Researcher: The target is a Peptidase_M1 domain-containing protein from Rhabditida, possibly just one domain of it.

Target sequence: MGMKQGLDYDKLLIETDPIVRTIAIELELFHGGDQINIAIVKAPDMTKPMNRKRVDQMVHEFEHMIFGIGPKATQLWTREYQKYANITGAYLYNDHQSWVQGVYQWSQLFAFYKLWAQDFVWENENDPQNLRMKSFRFRIGLSALNNPSDLIIESRTLREIASKYSDMEIYTYEYSRMIADQV

Starting binder: MTEEEREFEKDLKDLTKMIAERLSEEEEKLRKSGGSKEARERFIEIIEFFLELLEKFERQYKDVPEAKEKIQKLMRMLDELKKEVEEARR

The predicted pose of the binder on its target:
Amino acid sequence: MGMKQGLDYDKLLIETDPIVRTIAIELELFHGGDQINIAIVKAPDMTKPMNRKRVDQMVHEFEHMIFGIGPKATQLWTREYQKYANITGAYLYNDHQSWVQGVYQWSQLFAFYKLWAQDFVWENENDPQNLRMKSFRFRIGLSALNNPSDLIIESRTLREIASKYSDMEIYTYEYSRMIADQV
Amino acid sequence: MTEEEREFEKDLKDLTKMIAERLSEEEEKLRKSGGSKEARERFIEIIEFFLELLEKFERQYKDVPEAKEKIQKLMRMLDELKKEVEEARR
Repeated sequence: MGMKQGLDYDKLLIETDPIVRTIAIELELFHGGDQINIAIVKAPDMTKPMNRKRVDQMVHEFEHMIFGIGPKATQLWTREYQKYANITGAYLYNDHQSWVQGVYQWSQLFAFYKLWAQDFVWENENDPQNLRMKSFRFRIGLSALNNPSDLIIESRTLREIASKYSDMEIYTYEYSRMIADQV
Repeated sequence: MTEEEREFEKDLKDLTKMIAERLSEEEEKLRKSGGSKEARERFIEIIEFFLELLEKFERQYKDVPEAKEKIQKLMRMLDELKKEVEEARR
């Protein structure tokens, strides 16, 4: 139905991001770890404190899960934008329209912030008053897993955490498995 | 000039302006506070943020001629400013 025309998800769930591939290869070669993409299909309104707390809890559970490397291997735009806004005075959670505009503009600044633009799906991008973040993606690092029982535990744990936050419609996937399917 | 070189020059100009304006505001606050511990710590925090940004900027434009030299010059200016604030006594 609308999904075949729904361009918005396809980059987050199906298409391989070249930067994500590069990071996964670097983790494999230098850290012995895997990179897990975590797609939040239904992004909550971050201007509401309870939603921010719930997103923080969700990220904390993923990055501290069994085999998790922790925050140093986490690539999360909310933390980077928060630092930016704190320093520059950009809008941070003031009201929905101002905050969303701040994040959108931030993701257009400088080549290195623009890399985050690939991890957002926007609604009403051409209508500033109705601009809304529909979906977003972040990444965590896990230790390299070589035996089948650990891989089963990893997969089960990712699914268990995602199910606690079913309101966000969370999908997890590993970059290297998607690359192998393309060969 | 290549497209990447043009993009670098635009980003460098915009980032330099942002740094100058933000630090000028904070330097005024530091002066008005008489160099309070809180004002010094905030000023250093802001400098450290921009130093981190400049490191990202350097990596992003590693293949642009003269980019490393220009970025490192700005980083050295910020490092010197940070040292001055740290050495200003309490």

Modeller: Every structure and every effect on binding discussed here is predicted by computation, not measured.

Researcher: The first round makes the replacements D14I and R42N in the binder. What happens?

Modeller: The variant is predicted to bind much more weakly, with no reliable placement on the target. In the starting design, D14 on the binder's first helix only grazes target F110, while R42 on the second helix hydrogen-bonds to the backbone of target N86. Asparagine may be too short to keep that bond, but either replacement could be responsible. The starting design remains the current lead.

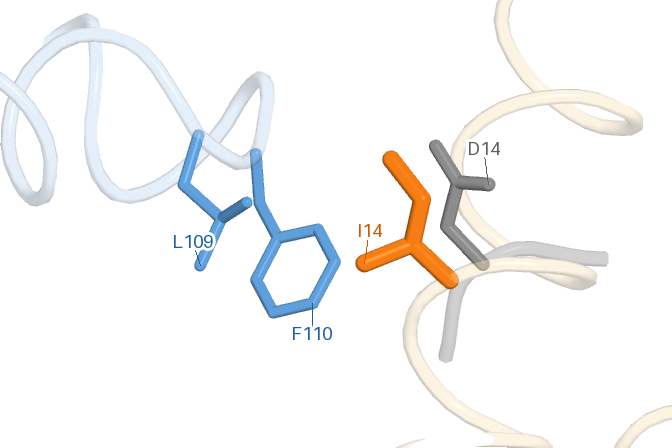
Binder replacement D14I near target L109 and F110, with the old side chain gray, the new one orange and target residues blue. Dashes in these pictures mark polar contacts in a single prediction; the discussion ignores those that don't recur across predictions.

Researcher: What about E7Q, D14T, M18L and L53K?

Modeller: Predicted affinity decreases sharply, and the arrangement of the complex becomes uncertain. In the current lead, E7 forms a salt bridge with target K114, which neutral glutamine cannot do. M18 rests against target Y84 and F110, and L53 against target F112 and Y113. Putting lysine's charge among those rings looks costly, though the round cannot separate it from the other changes.

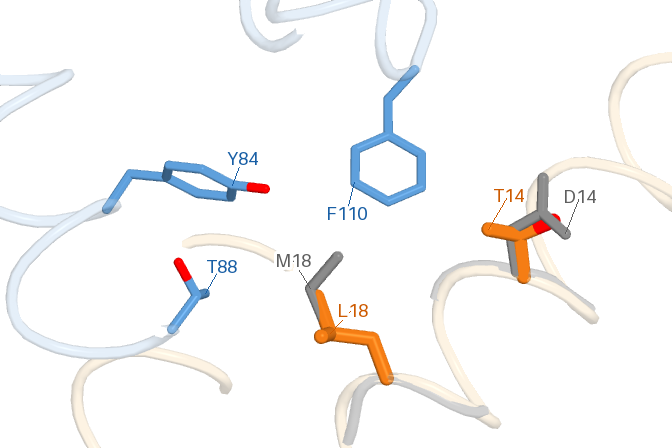
M18L and D14T laid onto the earlier design's pose, with target Y84, T88 and F110.

Researcher: How do R22Y and I46V fare?

Modeller: The pair is predicted to strengthen binding and becomes the current lead. R22 hydrogen-bonds to the backbone of target I87 and leans on target T88. Tyrosine gives up the bond but stays against T88, while the smaller valine at 46 keeps isoleucine's contact with I87. Elsewhere, binder E45 gains a hydrogen bond to target N86, and binder E52 a salt bridge with target K83. A small adjustment in fit may allow those gains, but neither replacement can take the credit alone.

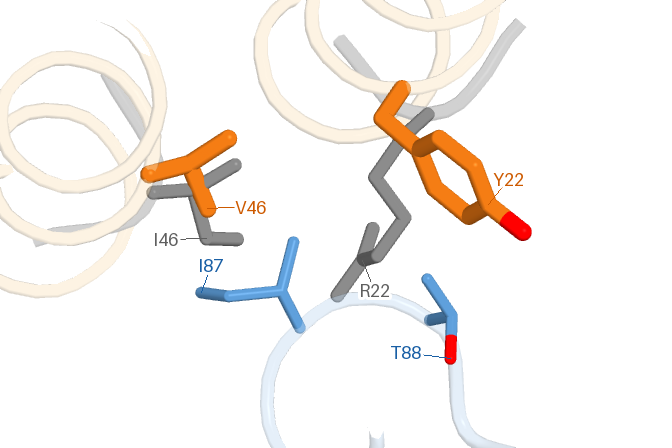
R22Y and I46V beside target I87 and T88.

Researcher: And D11V, V46S, F49E and R59V together?

Modeller: That is a far poorer predicted binder, without a trustworthy binding position. In the current lead, D11 touches target F110 and hydrogen-bonds to the backbone of target A111, and R59 forms a salt bridge with target E28. Valine's side chain can make neither polar interaction. V46 and F49 both cover target I87, with F49 also meeting target K83 and Y84, so serine and glutamate probably suit that greasy surface badly.

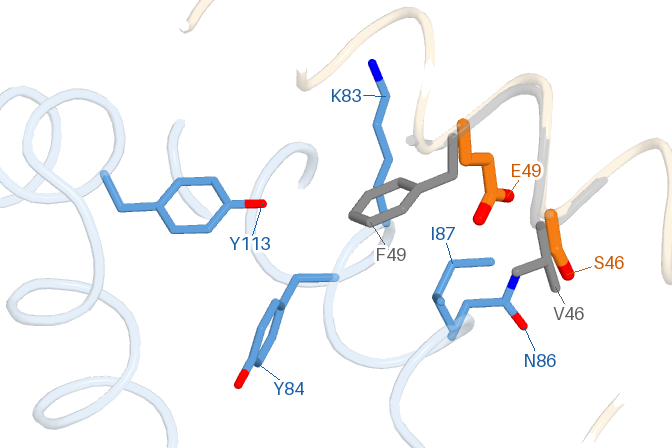
F49E and V46S laid onto the earlier design's pose, with target K83, Y84, N86, I87 and Y113.

Researcher: What does R42H do by itself?

Modeller: It is predicted to be severely damaging. Arginine's hydrogen bond to the backbone of target N86 disappears, and histidine finds no lasting partner. Binder E45 also loses its bond to N86. I infer that this position needs arginine's long reach, which would fit the result of the round containing R42N too.

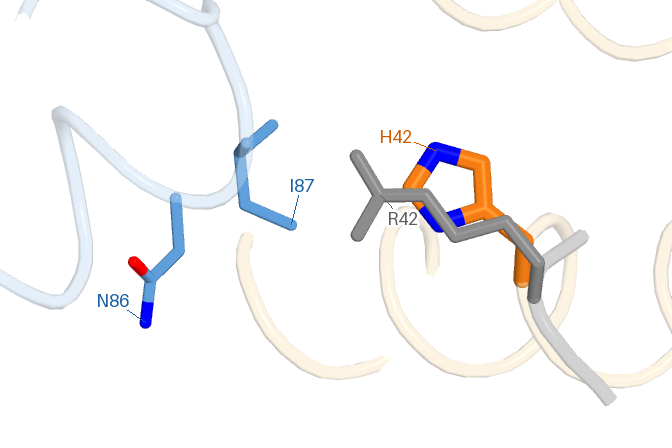
R42H near target N86 and I87.

Researcher: This round combines E7K and D14E. What is the prediction?

Modeller: The combination is predicted to weaken binding. In the current lead, E7 lies against target A111, whereas lysine makes no persistent contact. A positive charge may be unwelcome near target K114. The longer glutamate at 14 settles against target F110, but binder D11 shifts from F110 to A111. Binder F57 also reaches A111, and Q60 bonds to the backbone of target F112, yet these additions do not make up the difference.

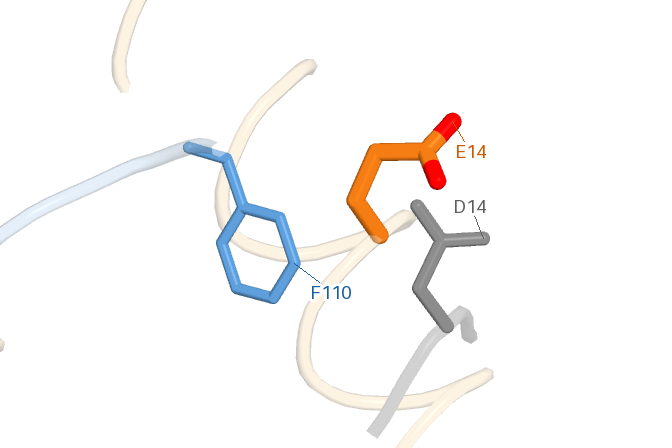
D14E next to target F110.

Researcher: What follows from E7D, K17A, Y22I and R59N?

Modeller: Predicted affinity decreases, so the current lead stays. The shorter aspartate at 7 loses touch with target A111, and asparagine at 59 loses the salt bridge with target E28. Isoleucine at 22 still meets target T88, and position 17 has no stable contact as either lysine or alanine. The lost contacts are plausible causes, though neither is isolated.

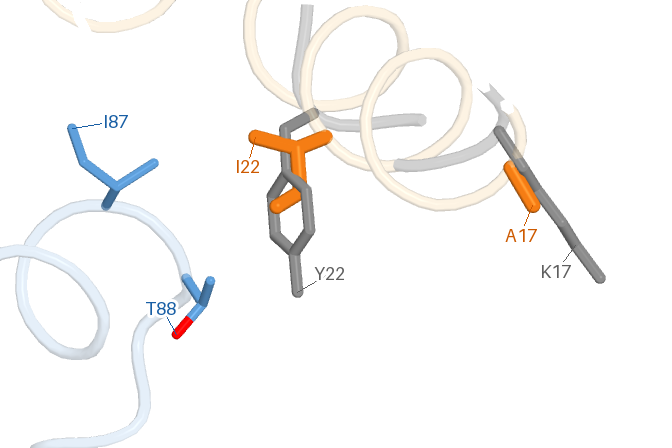
Y22I and K17A, shown with target I87 and T88.

Researcher: How about F50I alone?

Modeller: It is predicted to bind far more weakly, and no dependable complex emerges. The contacts don't explain this: F50 touches target I87 in the starting design, but has no consistent target contact in the current lead. Its ring may support the binder's own core or hold neighbouring side chains in place.

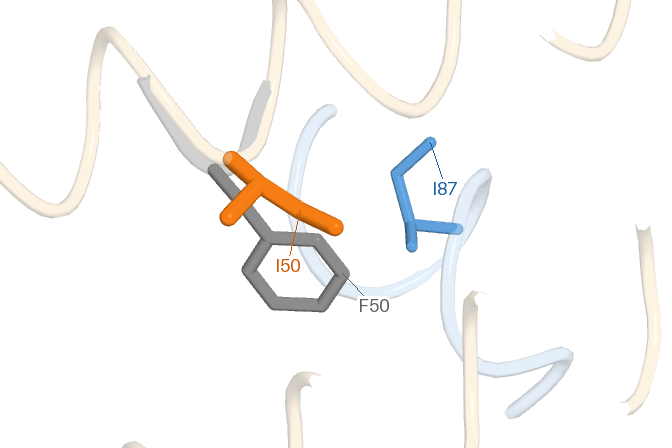
F50I laid onto the earlier design's pose, near target I87.

Researcher: And its neighbour, with F49L?

Modeller: Predicted affinity drops steeply, leaving the binder's position unresolved. F49 spans K83, Y84 and I87 on a target helix. Leucine is also hydrophobic, but it is smaller and lacks a flat face, so greasiness alone is apparently not enough here.

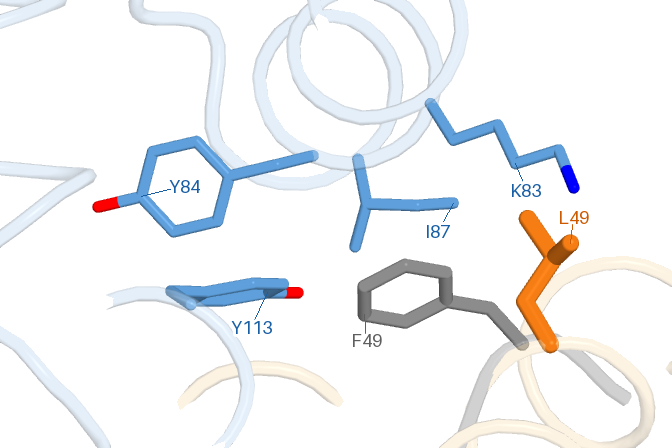
F49L laid onto the earlier design's pose, with target K83, Y84, I87 and Y113.

Researcher: What is the effect of Y22L?

Modeller: It is predicted to be tolerated, with essentially no change in binding. Leucine rests on target T88 as tyrosine does, and binder E45 picks up a contact with target I87. This suggests that nonpolar bulk is sufficient at 22, without a ring or hydroxyl. The current lead keeps its tyrosine.

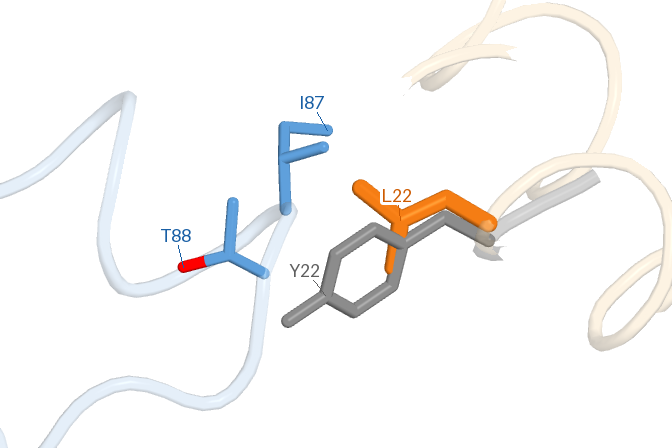
Y22L beside target I87 and T88.

Researcher: Now take M18F, R42N, F49Y and Q60N.

Modeller: These are predicted to weaken binding greatly, and the model cannot place the variant with confidence. A rigid ring replaces the flexible methionine against target Y84 and F110, and the ring at 49 acquires a hydroxyl near target K83, Y84 and I87. Asparagine shortens both the side chain bonded to target N86 and the one touching target A111. Losing R42 may be enough, given R42H, so this says little about the others individually.

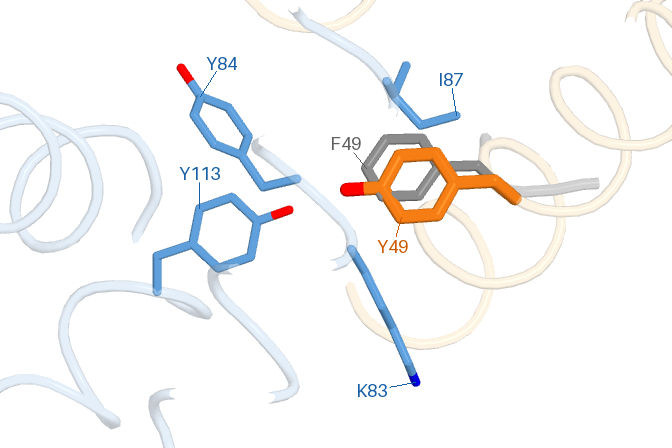
F49Y laid onto the earlier design's pose, with target K83, Y84, I87 and Y113.

Researcher: What does the single replacement F49R give?

Modeller: A much poorer predicted binder, again with no convincing placement. Arginine would bring a positive charge beside target K83 and remove the ring covering target Y84 and I87. Taken with F49L, this suggests that phenylalanine's shape matters as well as its nonpolar character.

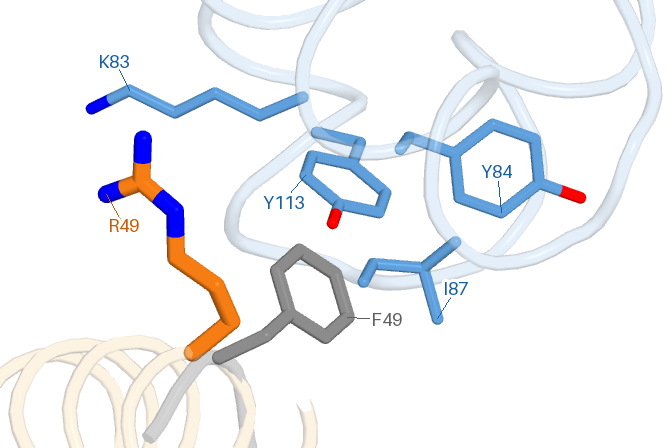
F49R laid onto the earlier design's pose, with target K83, Y84, I87 and Y113.

Researcher: And Q60F?

Modeller: This variant is predicted to bind more tightly and takes over as the current lead. Glutamine touches only target A111, while phenylalanine keeps that contact and extends to target F112 and L115. Those side chains are all nonpolar, so the ring probably helps by shielding more hydrophobic surface from water.

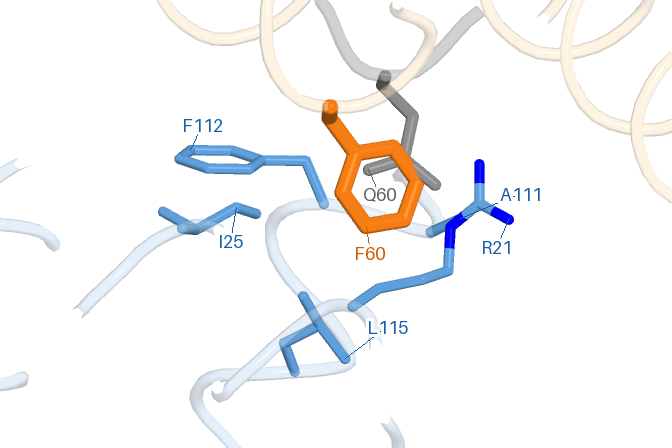
Q60F with target R21, I25, A111, F112 and L115.

Researcher: How does D11F turn out?

Modeller: It is predicted to be highly damaging, with no credible bound arrangement. Aspartate lies against target F110 and hydrogen-bonds to the backbone of target A111. Phenylalanine's side chain cannot make that bond and needs more room. Even beside an aromatic target residue, a small polar group may be what sets the alignment.

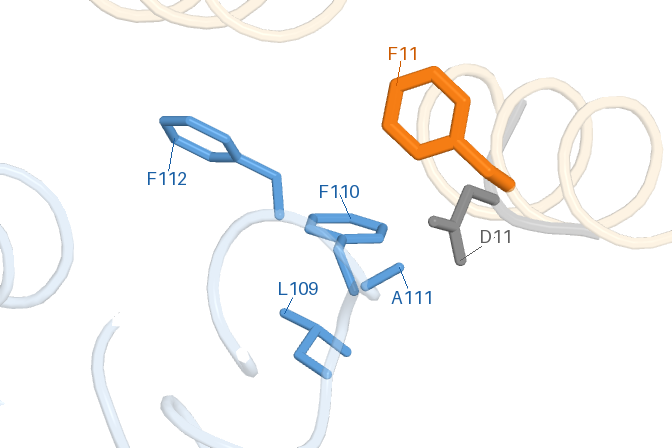
D11F laid onto the earlier design's pose, with target L109, F110, A111 and F112.

Researcher: What about D11E, D14E, F49L and K56E?

Modeller: Predicted affinity decreases greatly, and the placement is again unreliable. The set includes F49L, already very costly in the predictions on its own. Glutamate also lengthens the side chains at 11 and 14, near target F110. K56 forms a salt bridge with target E80 and touches target F112, but sits close to the like charge of target K83. Reversing its charge could swap attraction and repulsion, though F49L obscures any such effect.

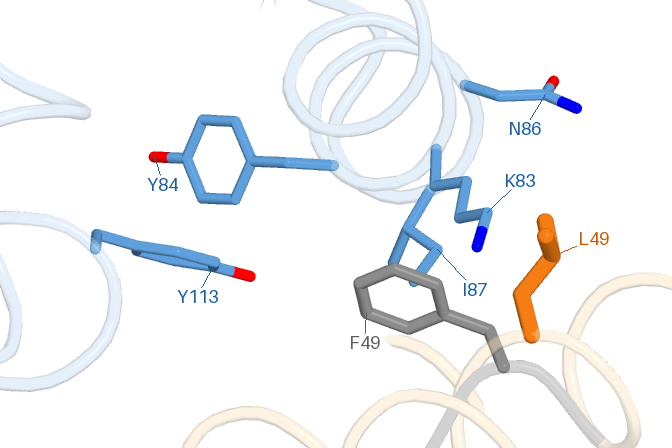
F49L with target K83, Y84, N86, I87 and Y113.

Researcher: And L15I, K56G, F57E and Y61F?

Modeller: Together they are predicted to be advantageous, giving a new current lead. Isoleucine at 15 keeps leucine's contact with target F110. Glycine at 56 gives up the salt bridge with target E80 and most contact with target F112, but removes the like charge near target K83. At 57, a ring resting on F110 gives way to a glutamate that lies against F112 and hydrogen-bonds to the backbone of target A111 and F112. F61 sits against A111, which tyrosine only brushes.

Elsewhere, binder E7 regains its salt bridge with target K114, and binder D14 settles against F110. There are costs: M18 loses target Y84, F60 loses F112, R42 loses a backbone bond to target I87, and binder E52 comes near the like charge of E80. The new hydrogen bonds at 57 may drive the gain, but no replacement is isolated.

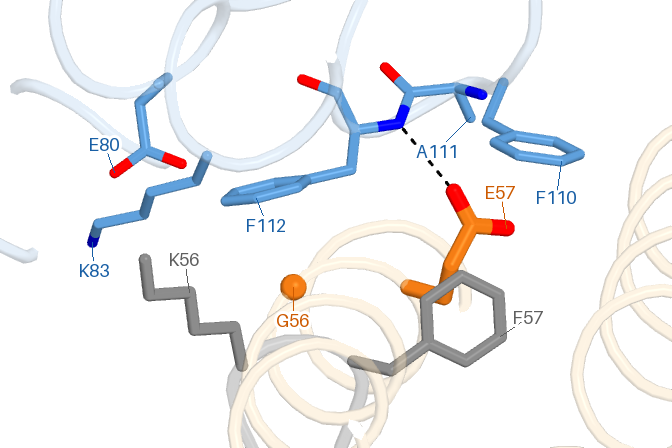
F57E and K56G with target E80, K83, F110, A111 and F112.

Researcher: Which design comes out best overall?

Modeller: That one, carrying L15I, R22Y, I46V, K56G, F57E, Q60F and Y61F. It is predicted to bind far more tightly than the starting design, and its interface is modelled with confidence.

Final binder: MTEEEREFEKDLKDITKMIAEYLSEEEEKLRKSGGSKEARERFIEVIEFFLELLEGEERFFKDVPEAKEKIQKLMRMLDELKKEVEEARR

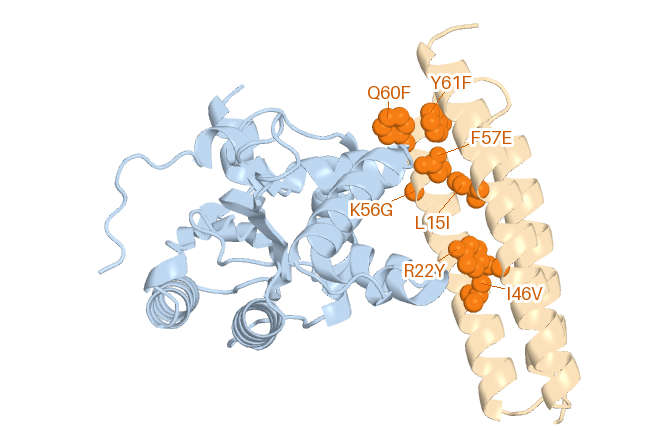
The final complex, with the target pale blue, the binder pale orange and side chains that differ from the start as orange spheres.

Researcher: So what does this target want from a binder?

Modeller: The predictions favor nonpolar cover over two neighbouring patches, held by well-placed polar groups. On the target helix running through K83 to T88, they favor phenylalanine at binder position 49, a compact hydrophobic residue at 46, tyrosine or leucine at 22, and arginine at 42 to reach the backbone of target N86.

Around target F110 to L115, they favor hydrophobic side chains at binder positions 15, 18 and 53, and phenylalanine at 60. Aspartate at 11 bonds to the target backbone there. The best design adds E57 for further backbone bonds, F61 against target A111, and salt bridges from binder E7 and E52 to target K114 and K83, though their separate contributions are unknown.

The clearest things to avoid, according to the predictions, are a smaller or charged residue at 49, a shorter one at 42, a bulky ring at 11, and trading F50 for isoleucine, even though F50 makes no lasting contact with the target.